The target is human nucleolar MIF4G domain-containing protein 1 (NOM1), possibly just one domain of it. The site considered here combines helical surfaces with neighbouring loops, and the binder is a 119-residue nanobody.

Target sequence: KKHVKGLLNRLSEPNMASISGQLEELYMAHSRKDMNDTLTSALMGACVTASAMPSRLMMEHVLLVSILHHTVGIEVGAHFLEAVVRKFDAIYKYGSEGKECDNLFTVIAHLYNFHVVQSLLIFDILKKLIGTFTEKDIELILLMLKNVGFSLRKDDALSLKELITEAQTKASGAGSEFQDQTRIRFMLETMLALKNND

Starting nanobody: EVQLVESGGGLVKPGGSLRLSCAASGSTFSSYAMAWFRQAPGKEREFVSAISYSGSTTYADSVKGRFTISRDNAKNSLYLQMNSLRAEDTAVYYCARGIPYLREAFDYWGQGTLVTVSS

Co-folded model of the target and the binder:
Amino acid sequence: KKHVKGLLNRLSEPNMASISGQLEELYMAHSRKDMNDTLTSALMGACVTASAMPSRLMMEHVLLVSILHHTVGIEVGAHFLEAVVRKFDAIYKYGSEGKECDNLFTVIAHLYNFHVVQSLLIFDILKKLIGTFTEKDIELILLMLKNVGFSLRKDDALSLKELITEAQTKASGAGSEFQDQTRIRFMLETMLALKNND
Amino acid sequence: EVQLVESGGGLVKPGGSLRLSCAASGSTFSSYAMAWFRQAPGKEREFVSAISYSGSTTYADSVKGRFTISRDNAKNSLYLQMNSLRAEDTAVYYCARGIPYLREAFDYWGQGTLVTVSS
Repeated sequence: KKHVKGLLNRLSEPNMASISGQLEELYMAHSRKDMNDTLTSALMGACVTASAMPSRLMMEHVLLVSILHHTVGIEVGAHFLEAVVRKFDAIYKYGSEGKECDNLFTVIAHLYNFHVVQSLLIFDILKKLIGTFTEKDIELILLMLKNVGFSLRKDDALSLKELITEAQTKASGAGSEFQDQTRIRFMLETMLALKNND
Repeated sequence: EVQLVESGGGLVKPGGSLRLSCAASGSTFSSYAMAWFRQAPGKEREFVSAISYSGSTTYADSVKGRFTISRDNAKNSLYLQMNSLRAEDTAVYYCARGIPYLREAFDYWGQGTLVTVSS
């Protein structure tokens, strides 16, 4: 347990192969359940915090999940994803502190970009944010689109078009509720640029 | 209980065509990615084609242009149209259901249907 945290604390792109190999050896020496519990807890603690995390470092941590998902087994990705979804539900119901939500969304974006999760997860999250349509939701939509928008269009252009239509409808009805329409307009412009491959 | 049942396999000459079907029961089919895999005698099971919940498709290089995956969500059915068949396509073909939200992860498999391509 402390050994896993130590490995993650040293993780970087140059030592990725060494650290993943050591974790694979630990998976062979211990129960899969204990290793999945320990690894997921350590990764969530490192990546989903109230503090800002450097973009490259977070990407490296999520890349490690993708590597182990493919070399050790799909249960690595499945276990981590379950924790991510539970954390999302908790944040959505009860709120979050500092950068916790932004960090979680960036983790989800990397899981998608590294081919661990399907586009369906991304679209389900975005539809939920469009449904509630708060100022924070708009910023989270922008954050997600910044990280995965091009990939979403490549994977499922029809669903992206439908999402944009939903966002346009919601934005037209929300004008009187917002004092500053600039971020809503920017969100819509960003979505239209993605649709048009700009 | 989820069950996947493949059908449509058989003997066909090189250059011929077959259409495989997979009937799914016990779950909401439309929410799941689905895939076809195959296993030739003495070889490892290999990916053939996948279709996402939204209809986006992917194919192994060895079958591109010859095979077409499709789904009919109203009938809870997955299809594989196989054209221009070759001897190396001889294998047991398996239908698989994707784990929700995960890519390339499958939790239910059918029993397989045999395709033999021979003169």

Residues are numbered sequentially along each chain, not by an antibody scheme. All structures and binding effects are computed rather than measured. Each step mutates the running best nanobody, mostly in its binding loops (CDR1, CDR2 and CDR3), and is compared with it.

## Step 1: positions 54 and 103

The mutations p.Ser54Arg + p.Arg103Thr add a positive charge to CDR2 and remove one from CDR3. The starting design cannot be placed reliably on NOM1, so its contacts are unknown. Our model suggests that the pair has little effect on recognition of the target. The variant's placement is also uncertain, and the start remains the running best.

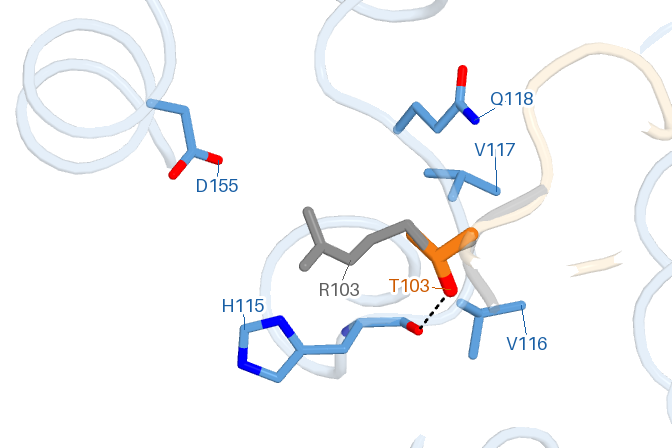
The p.Arg103Thr mutation is shown with target His115 to Gln118 and Asp155, with the old side chain gray, the new one orange and target residues blue. In every panel, a dashed line is a polar contact in that particular model; the text counts only contacts that most of the models share.

## Step 2: positions 54, 101 and 102

Next, p.Ser54His + p.Tyr101His + p.Leu102Tyr puts new aromatic rings in CDR2 and CDR3, again at positions without known contacts. The variant's predicted affinity probably sinks below the running best. No dependable pose emerges to explain why, and the mutations are dropped.

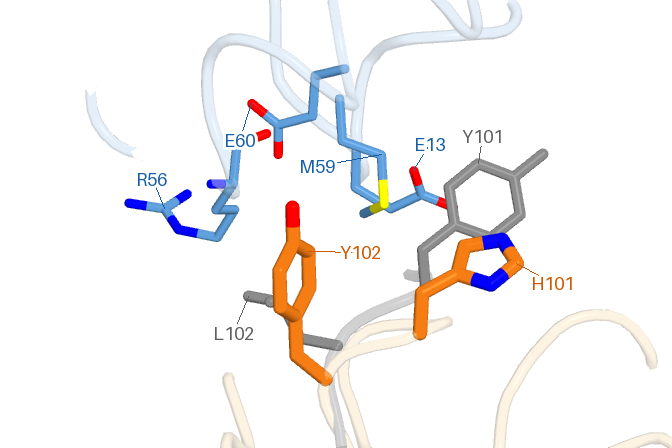
The p.Leu102Tyr + p.Tyr101His mutations appear with target Glu13, Arg56, Met59 and Glu60, the old binder overlaid on the new pose.

## Step 3: positions 31, 33, 52 and 104

The set p.Ser31Arg + p.Ala33Thr + p.Ser52Thr + p.Glu104Tyr alters all three CDRs of the still unplaced binder. With it introduced, the computed affinity rises, and the variant becomes the running best.

A defined pose now appears. Binder Arg31 lies against target Leu120 and forms a salt bridge with target Asp124. Binder Thr33 grazes target Gln118, binder Tyr104 brushes target Ile74 and His115, and binder Thr52 finds no lasting partner. Arginine's long stem and charged tip plausibly suit a leucine beside an aspartate, but no single mutation can take the credit.

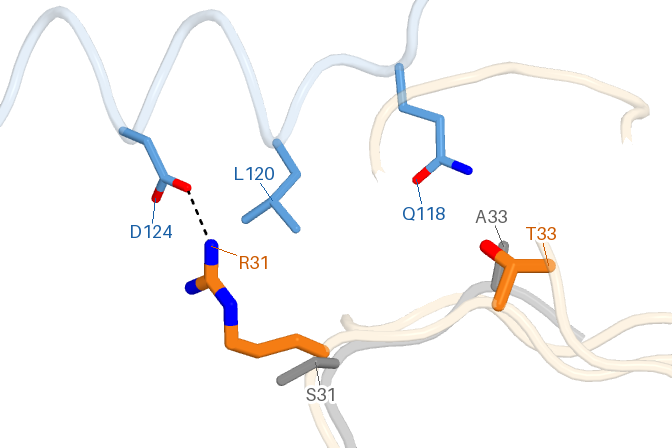
The p.Ser31Arg + p.Ala33Thr mutations are shown with target Gln118, Leu120 and Asp124.

## Step 4: positions 31 and 106

In p.Arg31Phe + p.Phe106Trp, the CDR1 arginine that meets target Leu120 and Asp124 becomes aromatic, and a CDR3 ring without stable contacts grows. Our model suggests that this greatly hinders recognition, so the pair is discarded. The pose becomes unreliable. Losing the salt bridge is a likely cause, although the tryptophan could also disturb CDR3.

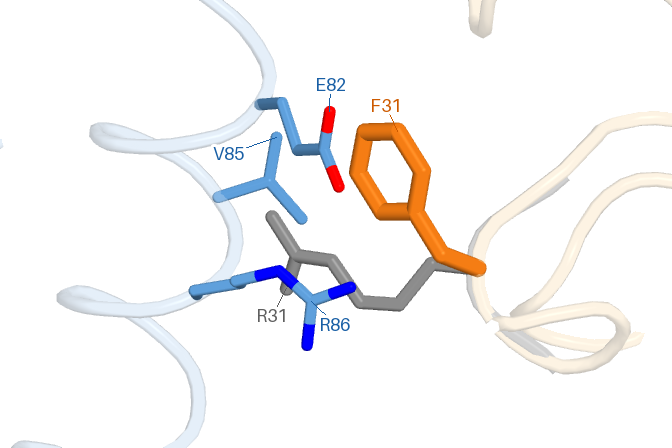
The p.Arg31Phe mutation appears with target Glu82, Val85 and Arg86, the old binder overlaid on the new pose.

## Step 5: positions 53, 54 and 102

This step tries p.Tyr53Val + p.Ser54Lys + p.Leu102Asn. In CDR2, Tyr53 hydrogen-bonds to target Ser119, Asp156 and the Leu120 backbone and rests on that leucine, while binder Ser54 sits against target Asp156. In CDR3, Leu102 nestles against target Ala78, Leu81 and Val116, its backbone hydrogen-bonding to target Gln118.

The variant's modelled affinity probably sinks far below the running best, and it is set aside. No clear pose remains. Removing the tyrosine's hydrogen bonds and making a hydrophobic contact polar could both be costly, but neither is separable from the added lysine.

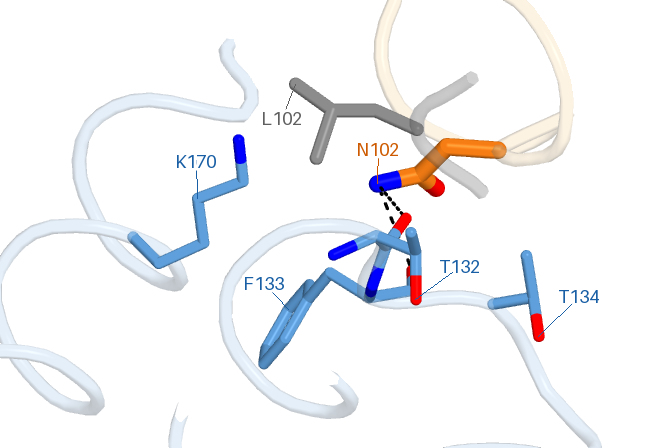
The p.Leu102Asn mutation appears with target Thr132, Phe133, Thr134 and Lys170, the old binder overlaid on the new pose.

## Step 6: positions 64, 100 and 104

The mutations are p.Lys64Glu + p.Pro100Leu + p.Tyr104His. Framework Lys64 has no steady partner on NOM1. In CDR3, Pro100 grazes target Leu81, and Tyr104 grazes target Ile74 and His115. With these introduced, the predicted affinity rises, and all three are carried forward.

Binder Leu100 now lightly touches target Leu120 as well as Leu81, while binder His104 keeps the earlier faint contacts and Glu64 stays uninvolved. Extra hydrophobic surface or a freer backbone may help, but such small contact changes do not settle the cause.

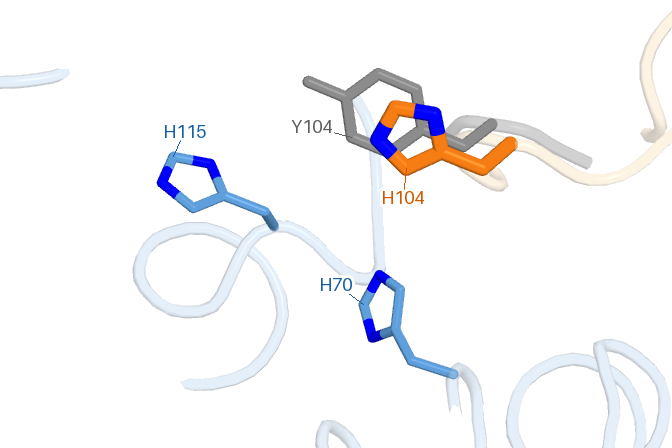
The p.Tyr104His mutation is shown with target His70 and His115.

## Step 7: positions 27 and 100

The pair p.Ser27Phe + p.Leu100Gln replaces a CDR1 serine lacking stable contacts and the leucine that skims target Leu81 and Leu120. Our model suggests that it slightly hinders recognition, so the running best stands. Binder Phe27 gains no partner, and binder Gln100 brushes only target Leu81. A polar amide may suit these leucines less well.

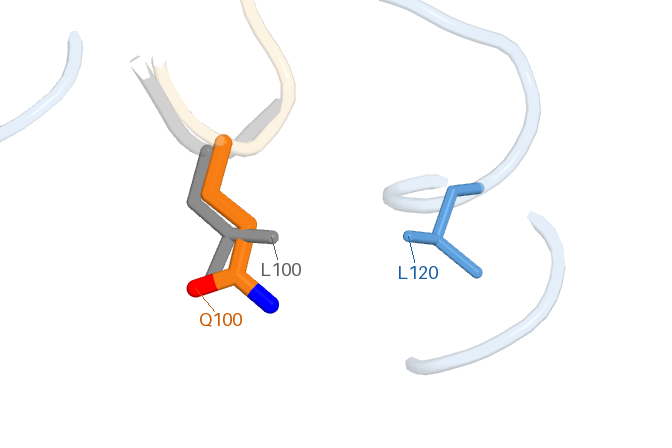
The p.Leu100Gln mutation is shown with target Leu120.

## Step 8: positions 27, 64 and 100

Here p.Ser27Phe + p.Glu64Lys + p.Leu100Pro combines the phenylalanine with two reversions. Of the old residues, only binder Leu100 reaches the target, lightly, at Leu81 and Leu120. The variant's computed affinity probably sinks below the running best, and it is not kept.

Binder Pro100 grazes only target Leu81, and binder Phe27 and Lys64 make no lasting contact. Binder Ser56 gains a hydrogen bond to the target Asp155 backbone, apparently without compensating. This hints that binder Leu100, Glu64 or both contributed in step 6.

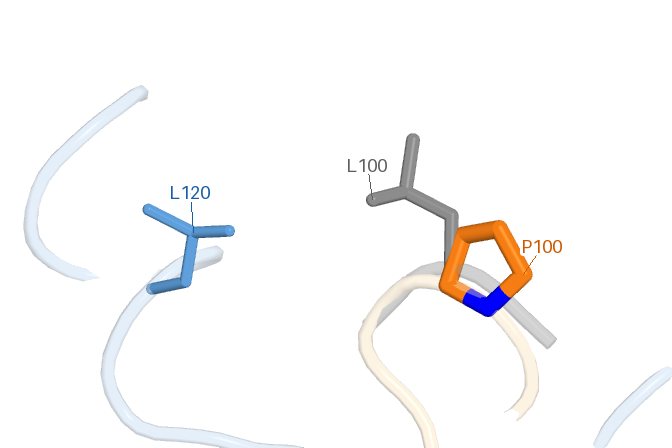
The p.Leu100Pro mutation is shown with target Leu120.

## Step 9: positions 27, 30 and 100

The set p.Ser27Phe + p.Ser30Asp + p.Leu100Met changes two CDR1 serines without steady partners and the same lightly touching leucine. With it introduced, the expected affinity holds roughly steady, and the running best is unchanged. Neither new CDR1 residue engages NOM1, while binder Met100 brushes target Leu81 and Leu120. A flexible hydrophobic chain seems a fair substitute for leucine.

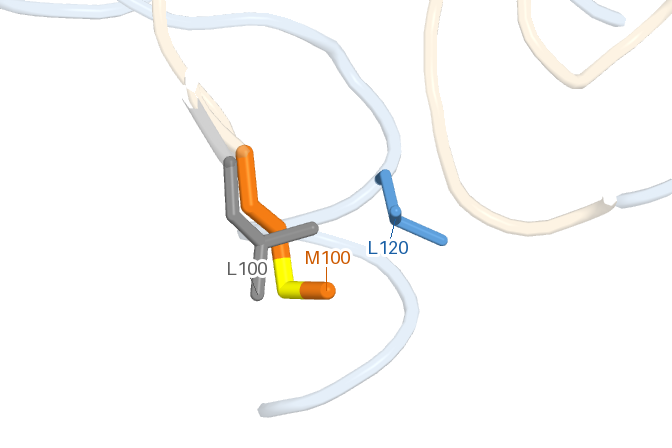
The p.Leu100Met mutation is shown with target Leu120.

## Step 10: positions 103, 104 and 108

All of p.Arg103Tyr + p.His104Asp + p.Tyr108Ile falls in CDR3. Binder Arg103 lies along target His115 to Gln118, hydrogen-bonds to the backbones of target Val116 and Val117, and forms a salt bridge with target Asp155. Binder His104 skims target Ile74 and His115, and binder Tyr108 has no stable contact. Our model suggests that the set slightly enhances recognition, making it the running best.

Binder Tyr103 covers target His115 to Val117 and keeps the backbone-to-backbone bond with Val116. Binder Asp104 and Ile108 have no steady partners. The salt bridge thus seems dispensable, though the contacts do not explain the gain.

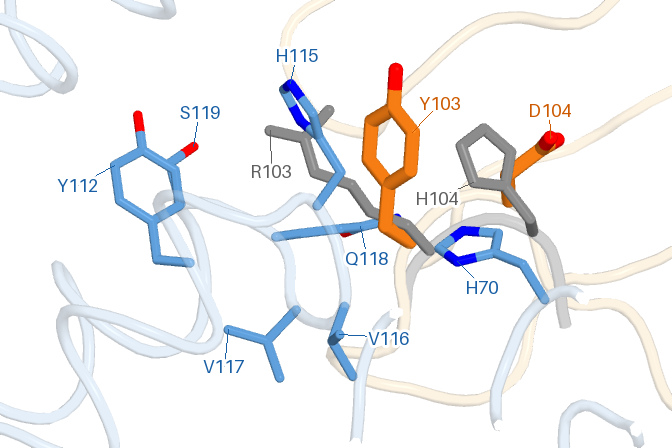
The p.Arg103Tyr + p.His104Asp mutations are shown with target His70, Tyr112 and His115 to Ser119.

## Step 11: positions 52, 100 and 103

Next comes p.Thr52Asp + p.Leu100Ile + p.Tyr103Arg. Binder Thr52 has no lasting contact, binder Leu100 now grazes only target Leu120, and binder Tyr103 covers target His115 to Val117. The variant's predicted affinity probably sinks far below the running best, and it is dropped.

Its pose is unresolved. Arginine at binder position 103 was compatible with a defined pose earlier, so suspicion falls on the new CDR2 charge, isoleucine's branching near the backbone, or the combination.

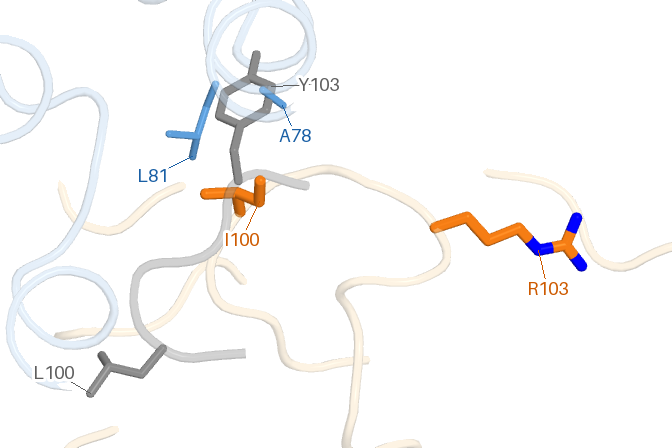
The p.Tyr103Arg + p.Leu100Ile mutations appear with target Ala78 and Leu81, the old binder overlaid on the new pose.

## Step 12: position 102

The lone mutation p.Leu102Phe enlarges the CDR3 residue that sits against target Ala78, Leu81 and Val116 and bonds through its backbone to target Gln118. With it introduced, the modelled affinity falls sharply, so leucine stays. The variant has no trustworthy pose. Both side chains are hydrophobic, which suggests that this patch selects for size and shape and cannot accommodate a rigid ring.

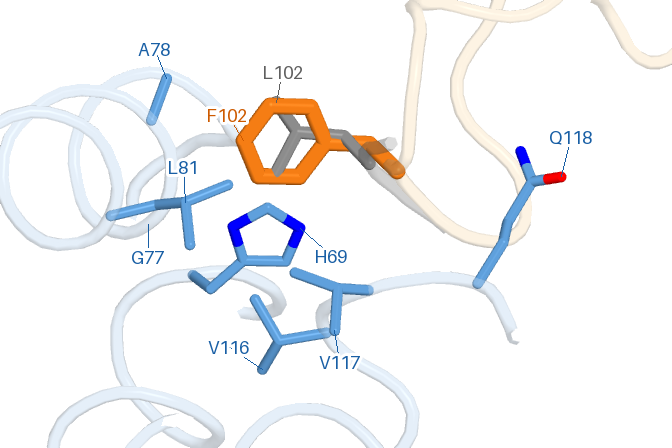
The p.Leu102Phe mutation is shown with target His69, Gly77, Ala78, Leu81 and Val116 to Gln118.

## Step 13: positions 27, 100 and 103

The set p.Ser27Phe + p.Leu100Val + p.Tyr103Arg replaces the uninvolved CDR1 serine, the leucine grazing target Leu120 and the tyrosine on target His115 to Val117. Our model suggests that it hinders recognition, and it is not retained.

Binder Phe27 stays unengaged, and binder Val100 skims target Leu120. Binder Arg103 spans target His115 to Gln118, keeps the Val116 backbone bond and adds hydrogen bonds to target His69 and His115. Elsewhere, binder Ser56 bonds to the target Asp155 backbone, and binder Asp104 to target His70. However, binder Leu102 trades target Leu81 for His69, binder Arg31 leaves target Leu120, and binder Tyr53 loses its bond to target Asp156. The new hydrogen bonds apparently fail to offset these losses.

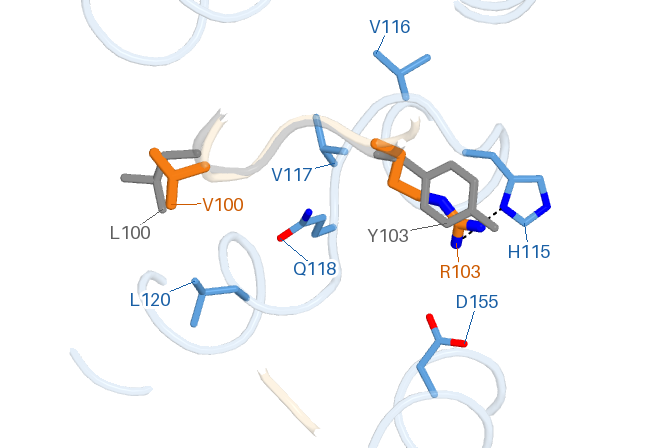
The p.Tyr103Arg + p.Leu100Val mutations are shown with target His115 to Gln118, Leu120 and Asp155.

## Step 14: positions 27 and 103

The pair p.Ser27Phe + p.Tyr103Met again changes the uninvolved serine and the tyrosine covering target His115 to Val117. The variant's computed affinity probably stays level with the running best, which is retained. Binder Phe27 still lacks a partner. Binder Met103 lies along target His115 to Gln118, its backbone bonding to target Val116 and His69, so an aromatic ring seems unnecessary here.

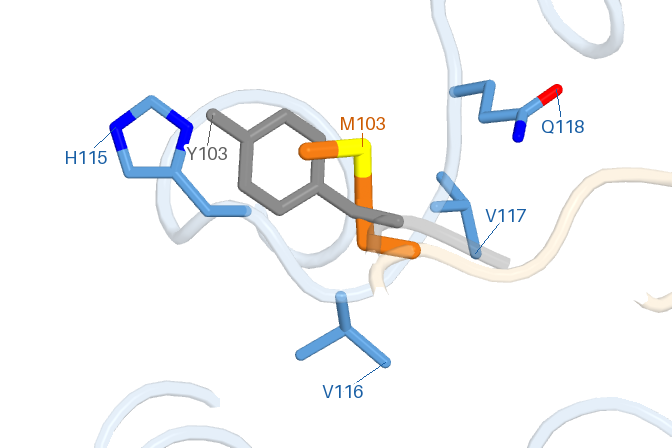
The p.Tyr103Met mutation is shown with target His115 to Gln118.

## The overall best and its lessons

The best design comes from step 10. It is predicted to bind far better than the start, with moderate confidence in its interface, and carries p.Ser31Arg + p.Ala33Thr + p.Ser52Thr + p.Lys64Glu + p.Pro100Leu + p.Arg103Tyr + p.Glu104Asp + p.Tyr108Ile.

Final sequence: EVQLVESGGGLVKPGGSLRLSCAASGSTFSRYTMAWFRQAPGKEREFVSAITYSGSTTYADSVEGRFTISRDNAKNSLYLQMNSLRAEDTAVYYCARGILYLYDAFDIWGQGTLVTVSS

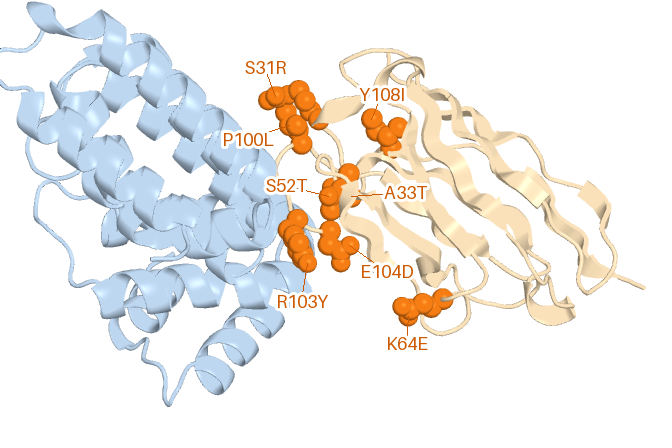
The whole final complex shows the target in pale blue, the binder in pale orange and side chains that differ from the start as orange spheres.

The predictions favor a CDR3 that pairs with the target loop from His115 to Gln118. Binder Tyr101 bonds backbone to backbone with target Gln118, rests on target Leu120, Leu121 and Asp124, and hydrogen-bonds to that aspartate. Leucine is favored at binder position 102, tyrosine or methionine at 103, and leucine or methionine at the more peripheral 100. Binder Ala105 adds a small hydrophobic contact with target Ile74.

Around this core, the predictions favor a positive binder Arg31 facing target Asp124, and binder Tyr53 combining packing on target Leu120 with hydrogen bonds to target Ser119 and Asp156. Small polar residues complete the interface, with binder Thr33 bonding to target Gln118 and binder Ser54 against target Asp156.

The clearest thing to avoid is phenylalanine at binder position 102. Evidence from combined mutations also argues against tyrosine or asparagine there, against replacing binder Arg31 or Tyr53, and against proline, valine, isoleucine or, more mildly, glutamine at binder position 100.